# Editing a nanobody against phosphoserine phosphatase

Our target was a phosphoserine phosphatase from Bacillales, an enzyme that converts phosphoserine to serine. The site was a patch of helices and loops where acidic side chains lay beside prolines and aromatic rings.

The target sequence: MDKKQGQLVVVTDFDGTLMHEDVGAMLMQELGVEEKPETKEMLAKFLNKEIGSREWIHESYGQLGGRQEEVNAIADRVSLREGAEKFLDFCKSGGIPVTILSDGMEYYIHRILKRFGVEVDRIIANPIQYDKQGNYMLQVQNKNGACSWCGCCKAGVVRSLKAQGYRVIYIGDGSSDIYGSGFADWVFARSSLARYLEQEQIPFYPFATFHDVMDVLEPQLEQFHNGQAGRRSEIPHAFCKFAAE

The starting nanobody, numbered sequentially along its 126 residues: QVQLVETGGGLVQPGGSLRLSCTASGFSISDFTLRWVRQAPGKGLEWLSGIYALGSYITYADSVKGRFTISRDNAKNTLYLQMNSLQPDDTAVYFCAALKPLTQPVVSLNARFVYWGQGTQVTVSS

Structure prediction before any mutation:
Amino acid sequence: MDKKQGQLVVVTDFDGTLMHEDVGAMLMQELGVEEKPETKEMLAKFLNKEIGSREWIHESYGQLGGRQEEVNAIADRVSLREGAEKFLDFCKSGGIPVTILSDGMEYYIHRILKRFGVEVDRIIANPIQYDKQGNYMLQVQNKNGACSWCGCCKAGVVRSLKAQGYRVIYIGDGSSDIYGSGFADWVFARSSLARYLEQEQIPFYPFATFHDVMDVLEPQLEQFHNGQAGRRSEIPHAFCKFAAE
Amino acid sequence: QVQLVETGGGLVQPGGSLRLSCTASGFSISDFTLRWVRQAPGKGLEWLSGIYALGSYITYADSVKGRFTISRDNAKNTLYLQMNSLQPDDTAVYFCAALKPLTQPVVSLNARFVYWGQGTQVTVSS
């Protein structure tokens, strides 16, 4: 109960959002995962929205068994987005819990955060594991019984937080963030997410760095806490199975 | 006519100090978030420091923390950057920026409002 004081929560994507780099894409490209013809075909289907990220994760991360040292080397080269650490301090000082919500690999997220010495209140990502033979083992992060599209059901997580009484600030950059951002109270967006929201005329706050996010939040933090901040962004994406209602 | 003008740059020896000023005309800085950024030769923009619109939250990049101090004087419509213990890798063009905080979300990326100065050169060399 007391950790819901003010009832704000920040939900942030990791790759290309909290991190400057898209770590998942770096892994797939630099480790040659995308060089196989069948993998190229599956990537094309994923990008064309013929399959969801759950199928793409099986195809892509499924090839990384026995390659932990290579994964570590790539993860050790990535950087926090400018202002990210200051933003996490801002949230902590303001009593605002932060959840990382990612389709990425839980392992590299924890490794990267440890390297920077930063903490968040919750990490929801894919616990991708490998057996002794290097065979891929995925525990389904997506607990939506009606939809198996995403590896991590971002819409389901945001809806669950809202059902618990939180007001949700969503921070994202990519196509997968369309699913969760549609259920958030306020959306900070960059890159393809921002272009999508502009095309659909959905209200949002643009950002390039986390200093931009703090520029919006700092002068009106009380209004965000009490729910009186500007126009909300709750408009579900049309192709998300949760959004059918 | 809206303008931000940086002054106070120049040549300084390692270990020296400079105070940069950024004076606004055509608008009041009092409601703006103010920032200092720099661009070293051949590099991208590096955010250095910000003082947010309410003035209660001041931030610094790790590369300048403890050496640089940002401040504002709303009556003089001026932003300052006190730079101490300067080193050769502080050599750059220094820019100020003023950003009006969004009080409402937008539906167009063009609605964001930022004023930039033209920059002042700081050279740290023996």

Every structure and binding outcome here was computed by a predictive model, not measured. Each variant was built on the best design so far, which we will call the reference, and compared with it.

## Thr33→Arg and Pro101→Tyr

We begin with Thr33→Arg in CDR1 and Pro101→Tyr in CDR3, a pair that the calculation strongly disfavored. Thr33 had rested against the target's Asp215, while Pro101 had grazed Asp215 and Pro219. The variant could not be placed reliably on the target. The larger side chains may have lacked room, but neither edit could be blamed alone.

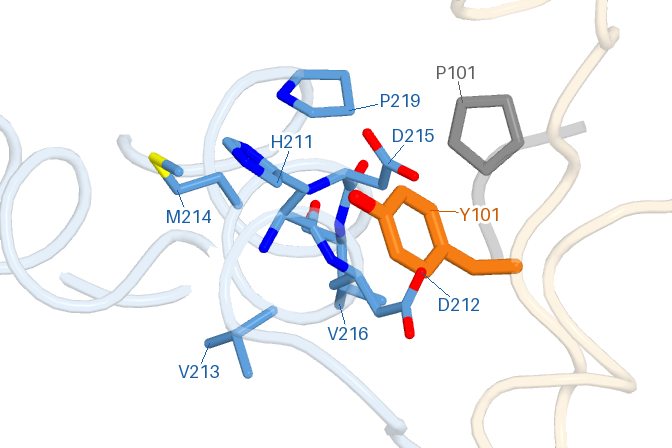
Pro101→Tyr near target Asp215 and Pro219, overlaid on the reference pose, with the old side chain gray, the new one orange and target residues blue. These views use one predicted model apiece and draw its polar contacts as dashes; the discussion ignores those that don't recur across predictions.

## Leu102→Asn

Leu102→Asn, in CDR3, was predicted to be severely damaging. Leucine had lain against the target's Tyr205 and Pro206, with a backbone hydrogen bond to Gln220. With asparagine, no convincing arrangement emerged. Since the two residues are similar in size, the likely trouble was a polar amide facing nonpolar rings.

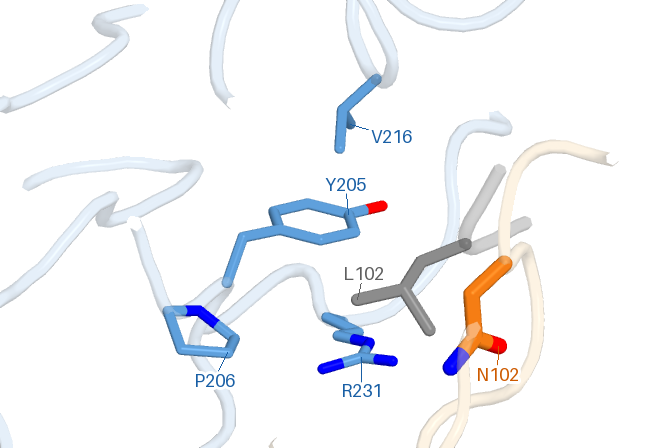
Leu102→Asn beside target Tyr205, Pro206 and Val216.

## Leu54→Gly

With Leu54→Gly in CDR2, the modelled interface improved greatly. Leucine had touched the target's Pro219, whereas glycine hydrogen-bonded through its backbone to Glu218. The binder's Ala53 now met Pro219, and its Thr33 and Tyr52 gained hydrogen bonds to target Asp215 and His211, respectively, although its Arg35 and Trp47 gave up some contacts. Removing leucine probably let the loop settle more closely. This variant became the reference.

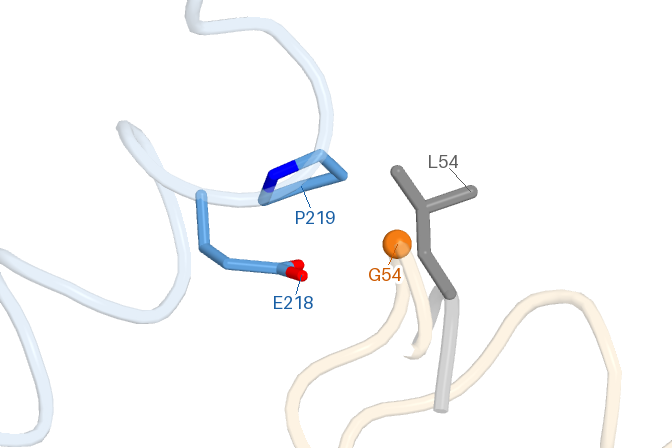
Leu54→Gly beside target Glu218 and Pro219.

## Leu109→Ile

The calculation favored Leu109→Ile in CDR3. Leucine had contacted the target's Glu198 and Phe204. Isoleucine kept the backbone hydrogen bond to Glu198 and also reached Ala194 and Arg195, so moving the branch point apparently suited that helix. A few contacts elsewhere disappeared, including those with target Arg231, but the edit was carried forward.

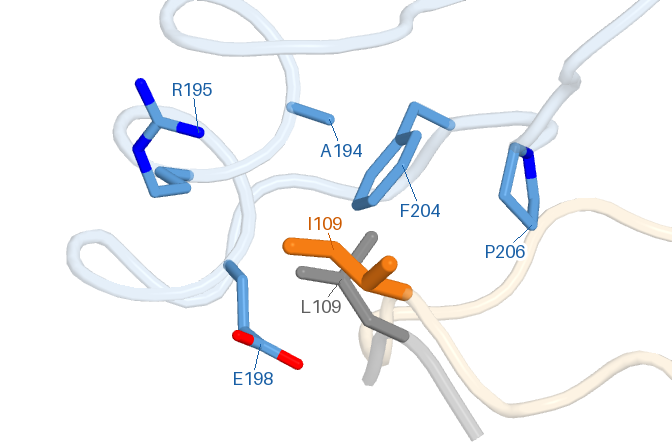
Leu109→Ile among target Ala194, Arg195, Glu198 and Phe204.

## Leu99→Arg

Leu99→Arg, near the start of CDR3, was predicted to be damaging. That may surprise you, because a simple contact with the target's Asp215 became salt bridges to Asp212 and Asp215. However, the binder's Arg35 and Arg112 already served those acids, and Arg112 lost its close packing with Asp212. Another arginine may have crowded them, and it was not kept.

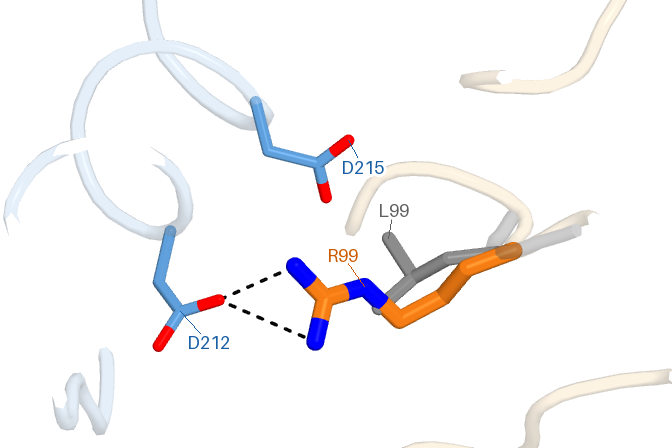
Leu99→Arg with target Asp212 and Asp215.

## Ser56→Ala and Leu102→Ile

When Ser56→Ala in CDR2 was combined with Leu102→Ile in CDR3, the modelled interface deteriorated sharply. Ser56 had only brushed the target's Glu218, and alanine made a backbone hydrogen bond to it. Isoleucine retained leucine's contacts with target Tyr205, Pro206 and Gln220. The contacts therefore did not explain the loss, and either edit could have caused it.

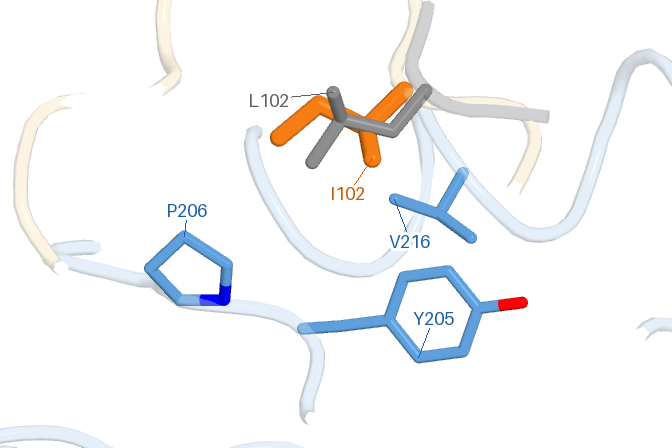
Leu102→Ile against target Tyr205, Pro206 and Val216.

## Thr33→Ser and Leu99→Ile

Together, Thr33→Ser in CDR1 and Leu99→Ile in CDR3 were predicted to be advantageous. Both positions faced the target's Asp215. Serine kept threonine's hydrogen bond without pressing against the acid, and isoleucine made only a glancing contact where leucine had sat close. The binder's Arg35 also regained contact with target His211. Less bulk against Asp215 may have helped, though the credit belonged to the pair. Both edits entered the reference.

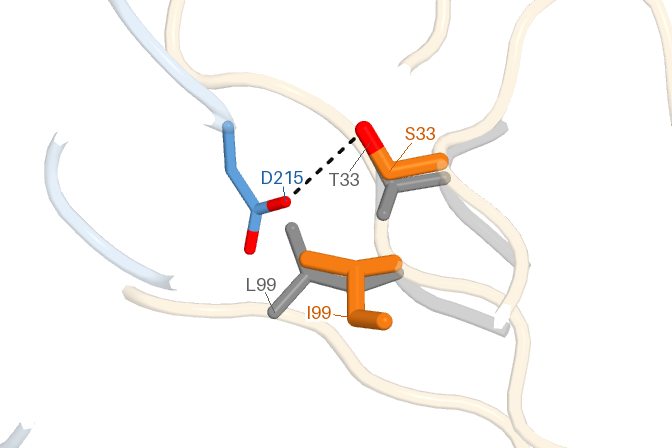
Thr33→Ser and Leu99→Ile around target Asp215.

## Arg35→Ile

Arg35→Ile in CDR1 was heavily disfavored by the calculation. Arginine had leaned on the target's His211 and formed salt bridges with Asp212 and Asp215. Without it, the model found no dependable binding position. Isoleucine is short and uncharged, so the lost charge pairing was a plausible cause.

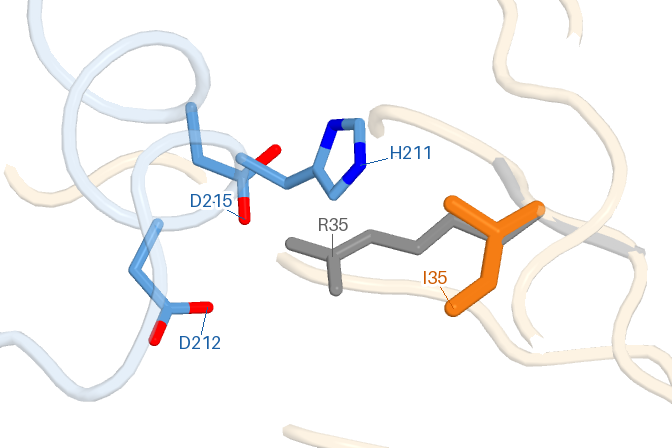
Arg35→Ile, overlaid on the reference pose, near target His211, Asp212 and Asp215.

## Gly54→Arg

Back in CDR2, Gly54→Arg was predicted to be tolerated, with no clear gain or loss. Arginine preserved the backbone hydrogen bond to the target's Glu218, and it both touched Pro219 and hydrogen-bonded to its backbone. The binder's Ala53 gained a bond to Glu218, while its Tyr57 lost contact there. Small size alone thus seemed not to explain glycine's advantage over leucine; what glycine and arginine shared was the backbone bond. Glycine stayed.

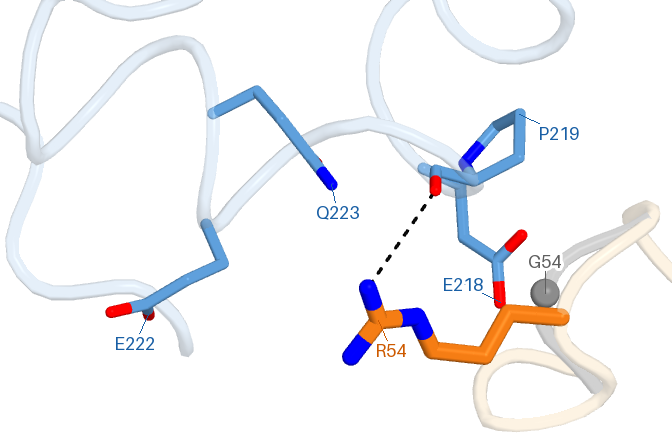
Gly54→Arg near target Glu218, Pro219, Glu222 and Gln223.

## Val106→Met and Ile109→Val

The CDR3 pair Val106→Met and Ile109→Val made the modelled interface deteriorate. Methionine kept the backbone pairing with the target's Phe204 but lost contact with Pro206. The shorter valine at 109 no longer reached target Arg195, and the binder's Arg35 slipped off His211. Looser packing was a reasonable explanation, although the edits were not separated.

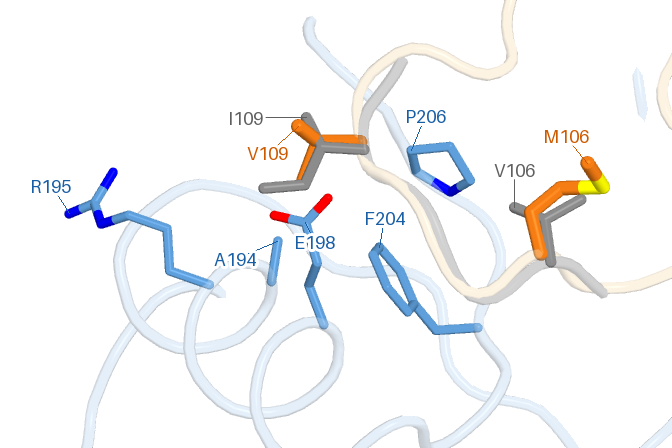
Val106→Met and Ile109→Val with target Arg195, Glu198, Phe204 and Pro206.

## Pro105→Lys

The calculation strongly disfavored Pro105→Lys in CDR3. Proline had nestled among the target's Pro203, Phe204, Tyr205 and Gly230, and the lysine variant's placement was uncertain. A compact ring that also restrains the backbone probably suited this largely nonpolar spot better than a flexible, charged chain.

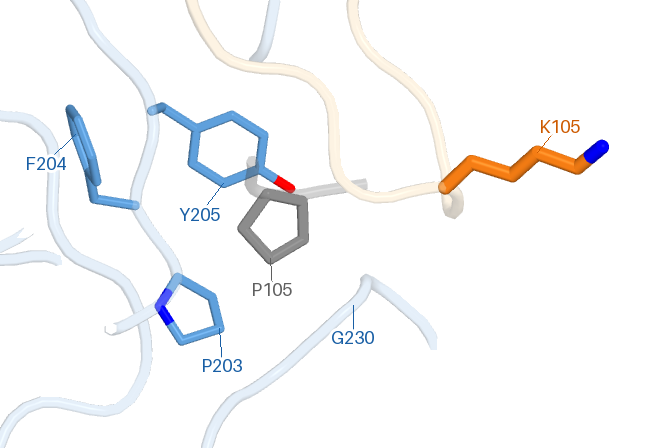
Pro105→Lys, overlaid on the reference pose, among target Pro203, Phe204, Tyr205 and Gly230.

## Ala53→Ser

Ala53→Ser in CDR2 left the modelled interface about as good as before. Alanine had sat against the target's Pro219, while serine only skimmed Asp215, Glu218 and Pro219. That small nonpolar contact appeared dispensable, but the reference kept alanine.

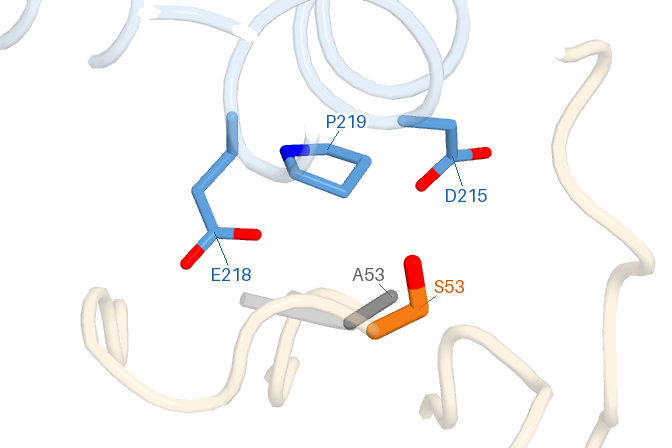
Ala53→Ser near target Asp215, Glu218 and Pro219.

## Thr59→Trp

Thr59→Trp, also in CDR2, was predicted to be damaging. Tryptophan maintained threonine's contact with the target's Lys86 and extended to His211. Meanwhile, the binder's Trp47 lost His211, and its Tyr57 lost a hydrogen bond to the Lys86 backbone. The large ring seemed to gain its contact at its neighbors' expense.

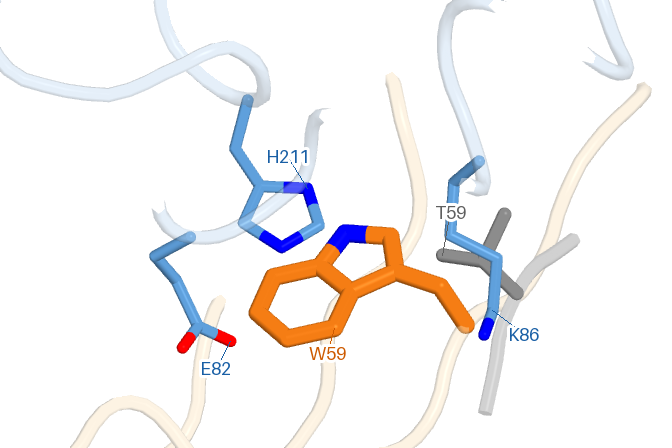
Thr59→Trp among target Glu82, Lys86 and His211.

## Gly55→Gln and Leu102→Tyr

A variant carrying Gly55→Gln in CDR2 and Leu102→Tyr in CDR3 was disfavored by the calculation. Glutamine retained the backbone hydrogen bond to the target's Glu218. Tyrosine kept leucine's partners and added target Val216. Nothing in these contacts accounted for the decline or singled out either edit.

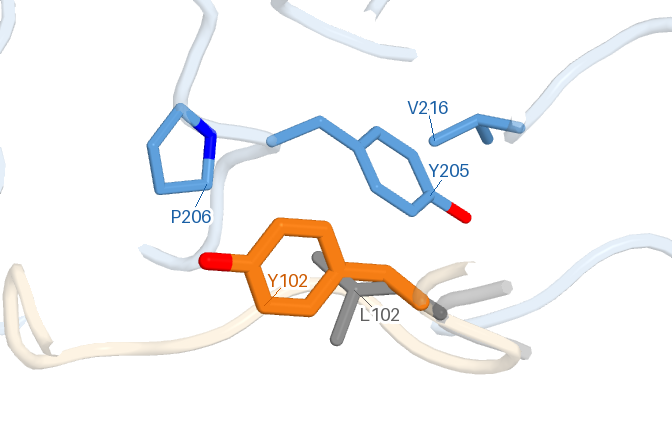
Leu102→Tyr beside target Tyr205, Pro206 and Val216.

## Thr59→Ala

Thr59→Ala in CDR2 was predicted to be tolerated, making little difference. Alanine still touched the target's Lys86, as threonine had, which suggested that a small side chain sufficed and the hydroxyl was optional. The reference was unchanged.

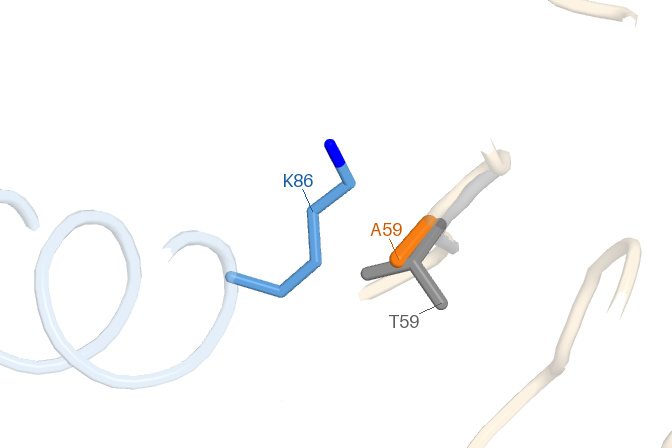
Thr59→Ala beside target Lys86.

## Thr33→Ser, Leu54→Gly, Leu99→Ile and Leu109→Ile together

The best design overall carried these four edits, and the calculation favored it greatly over the starting nanobody.

Its sequence: QVQLVETGGGLVQPGGSLRLSCTASGFSISDFSLRWVRQAPGKGLEWLSGIYAGGSYITYADSVKGRFTISRDNAKNTLYLQMNSLQPDDTAVYFCAAIKPLTQPVVSINARFVYWGQGTQVTVSS

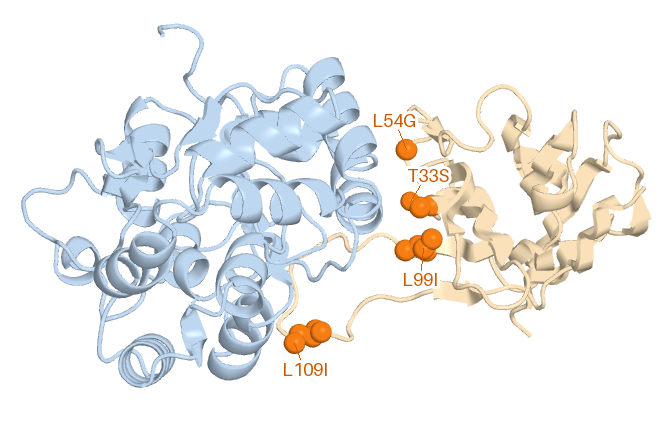
The whole final complex, with the target pale blue, the binder pale orange and side chains that differ from the start as orange spheres.

So what did this target want from a binder? Around its Asp212 and Asp215, the predictions favored an arginine at binder position 35, accompanied by Arg112, which was never varied. Ser33 and Ile99 were favored as a pair, whereas extra positive charge at 99 was not.

Along the target's stretch from Pro203 to Pro206, they favored nonpolar CDR3 residues of particular shapes. The clearest cases were proline at 105 and leucine at 102, while valine at 106 was replaced only within a pair. Isoleucine at 109 extended that surface onto the adjacent helix.

At the target's Glu218, they favored a CDR2 backbone able to make hydrogen bonds, with either glycine or arginine at 54. Positions 53 and 59 accepted small alternatives. By these predictions, the things to avoid were removing Arg35, crowding the aspartates, putting bulk at 59, and bringing polar or charged side chains to 102 or 105.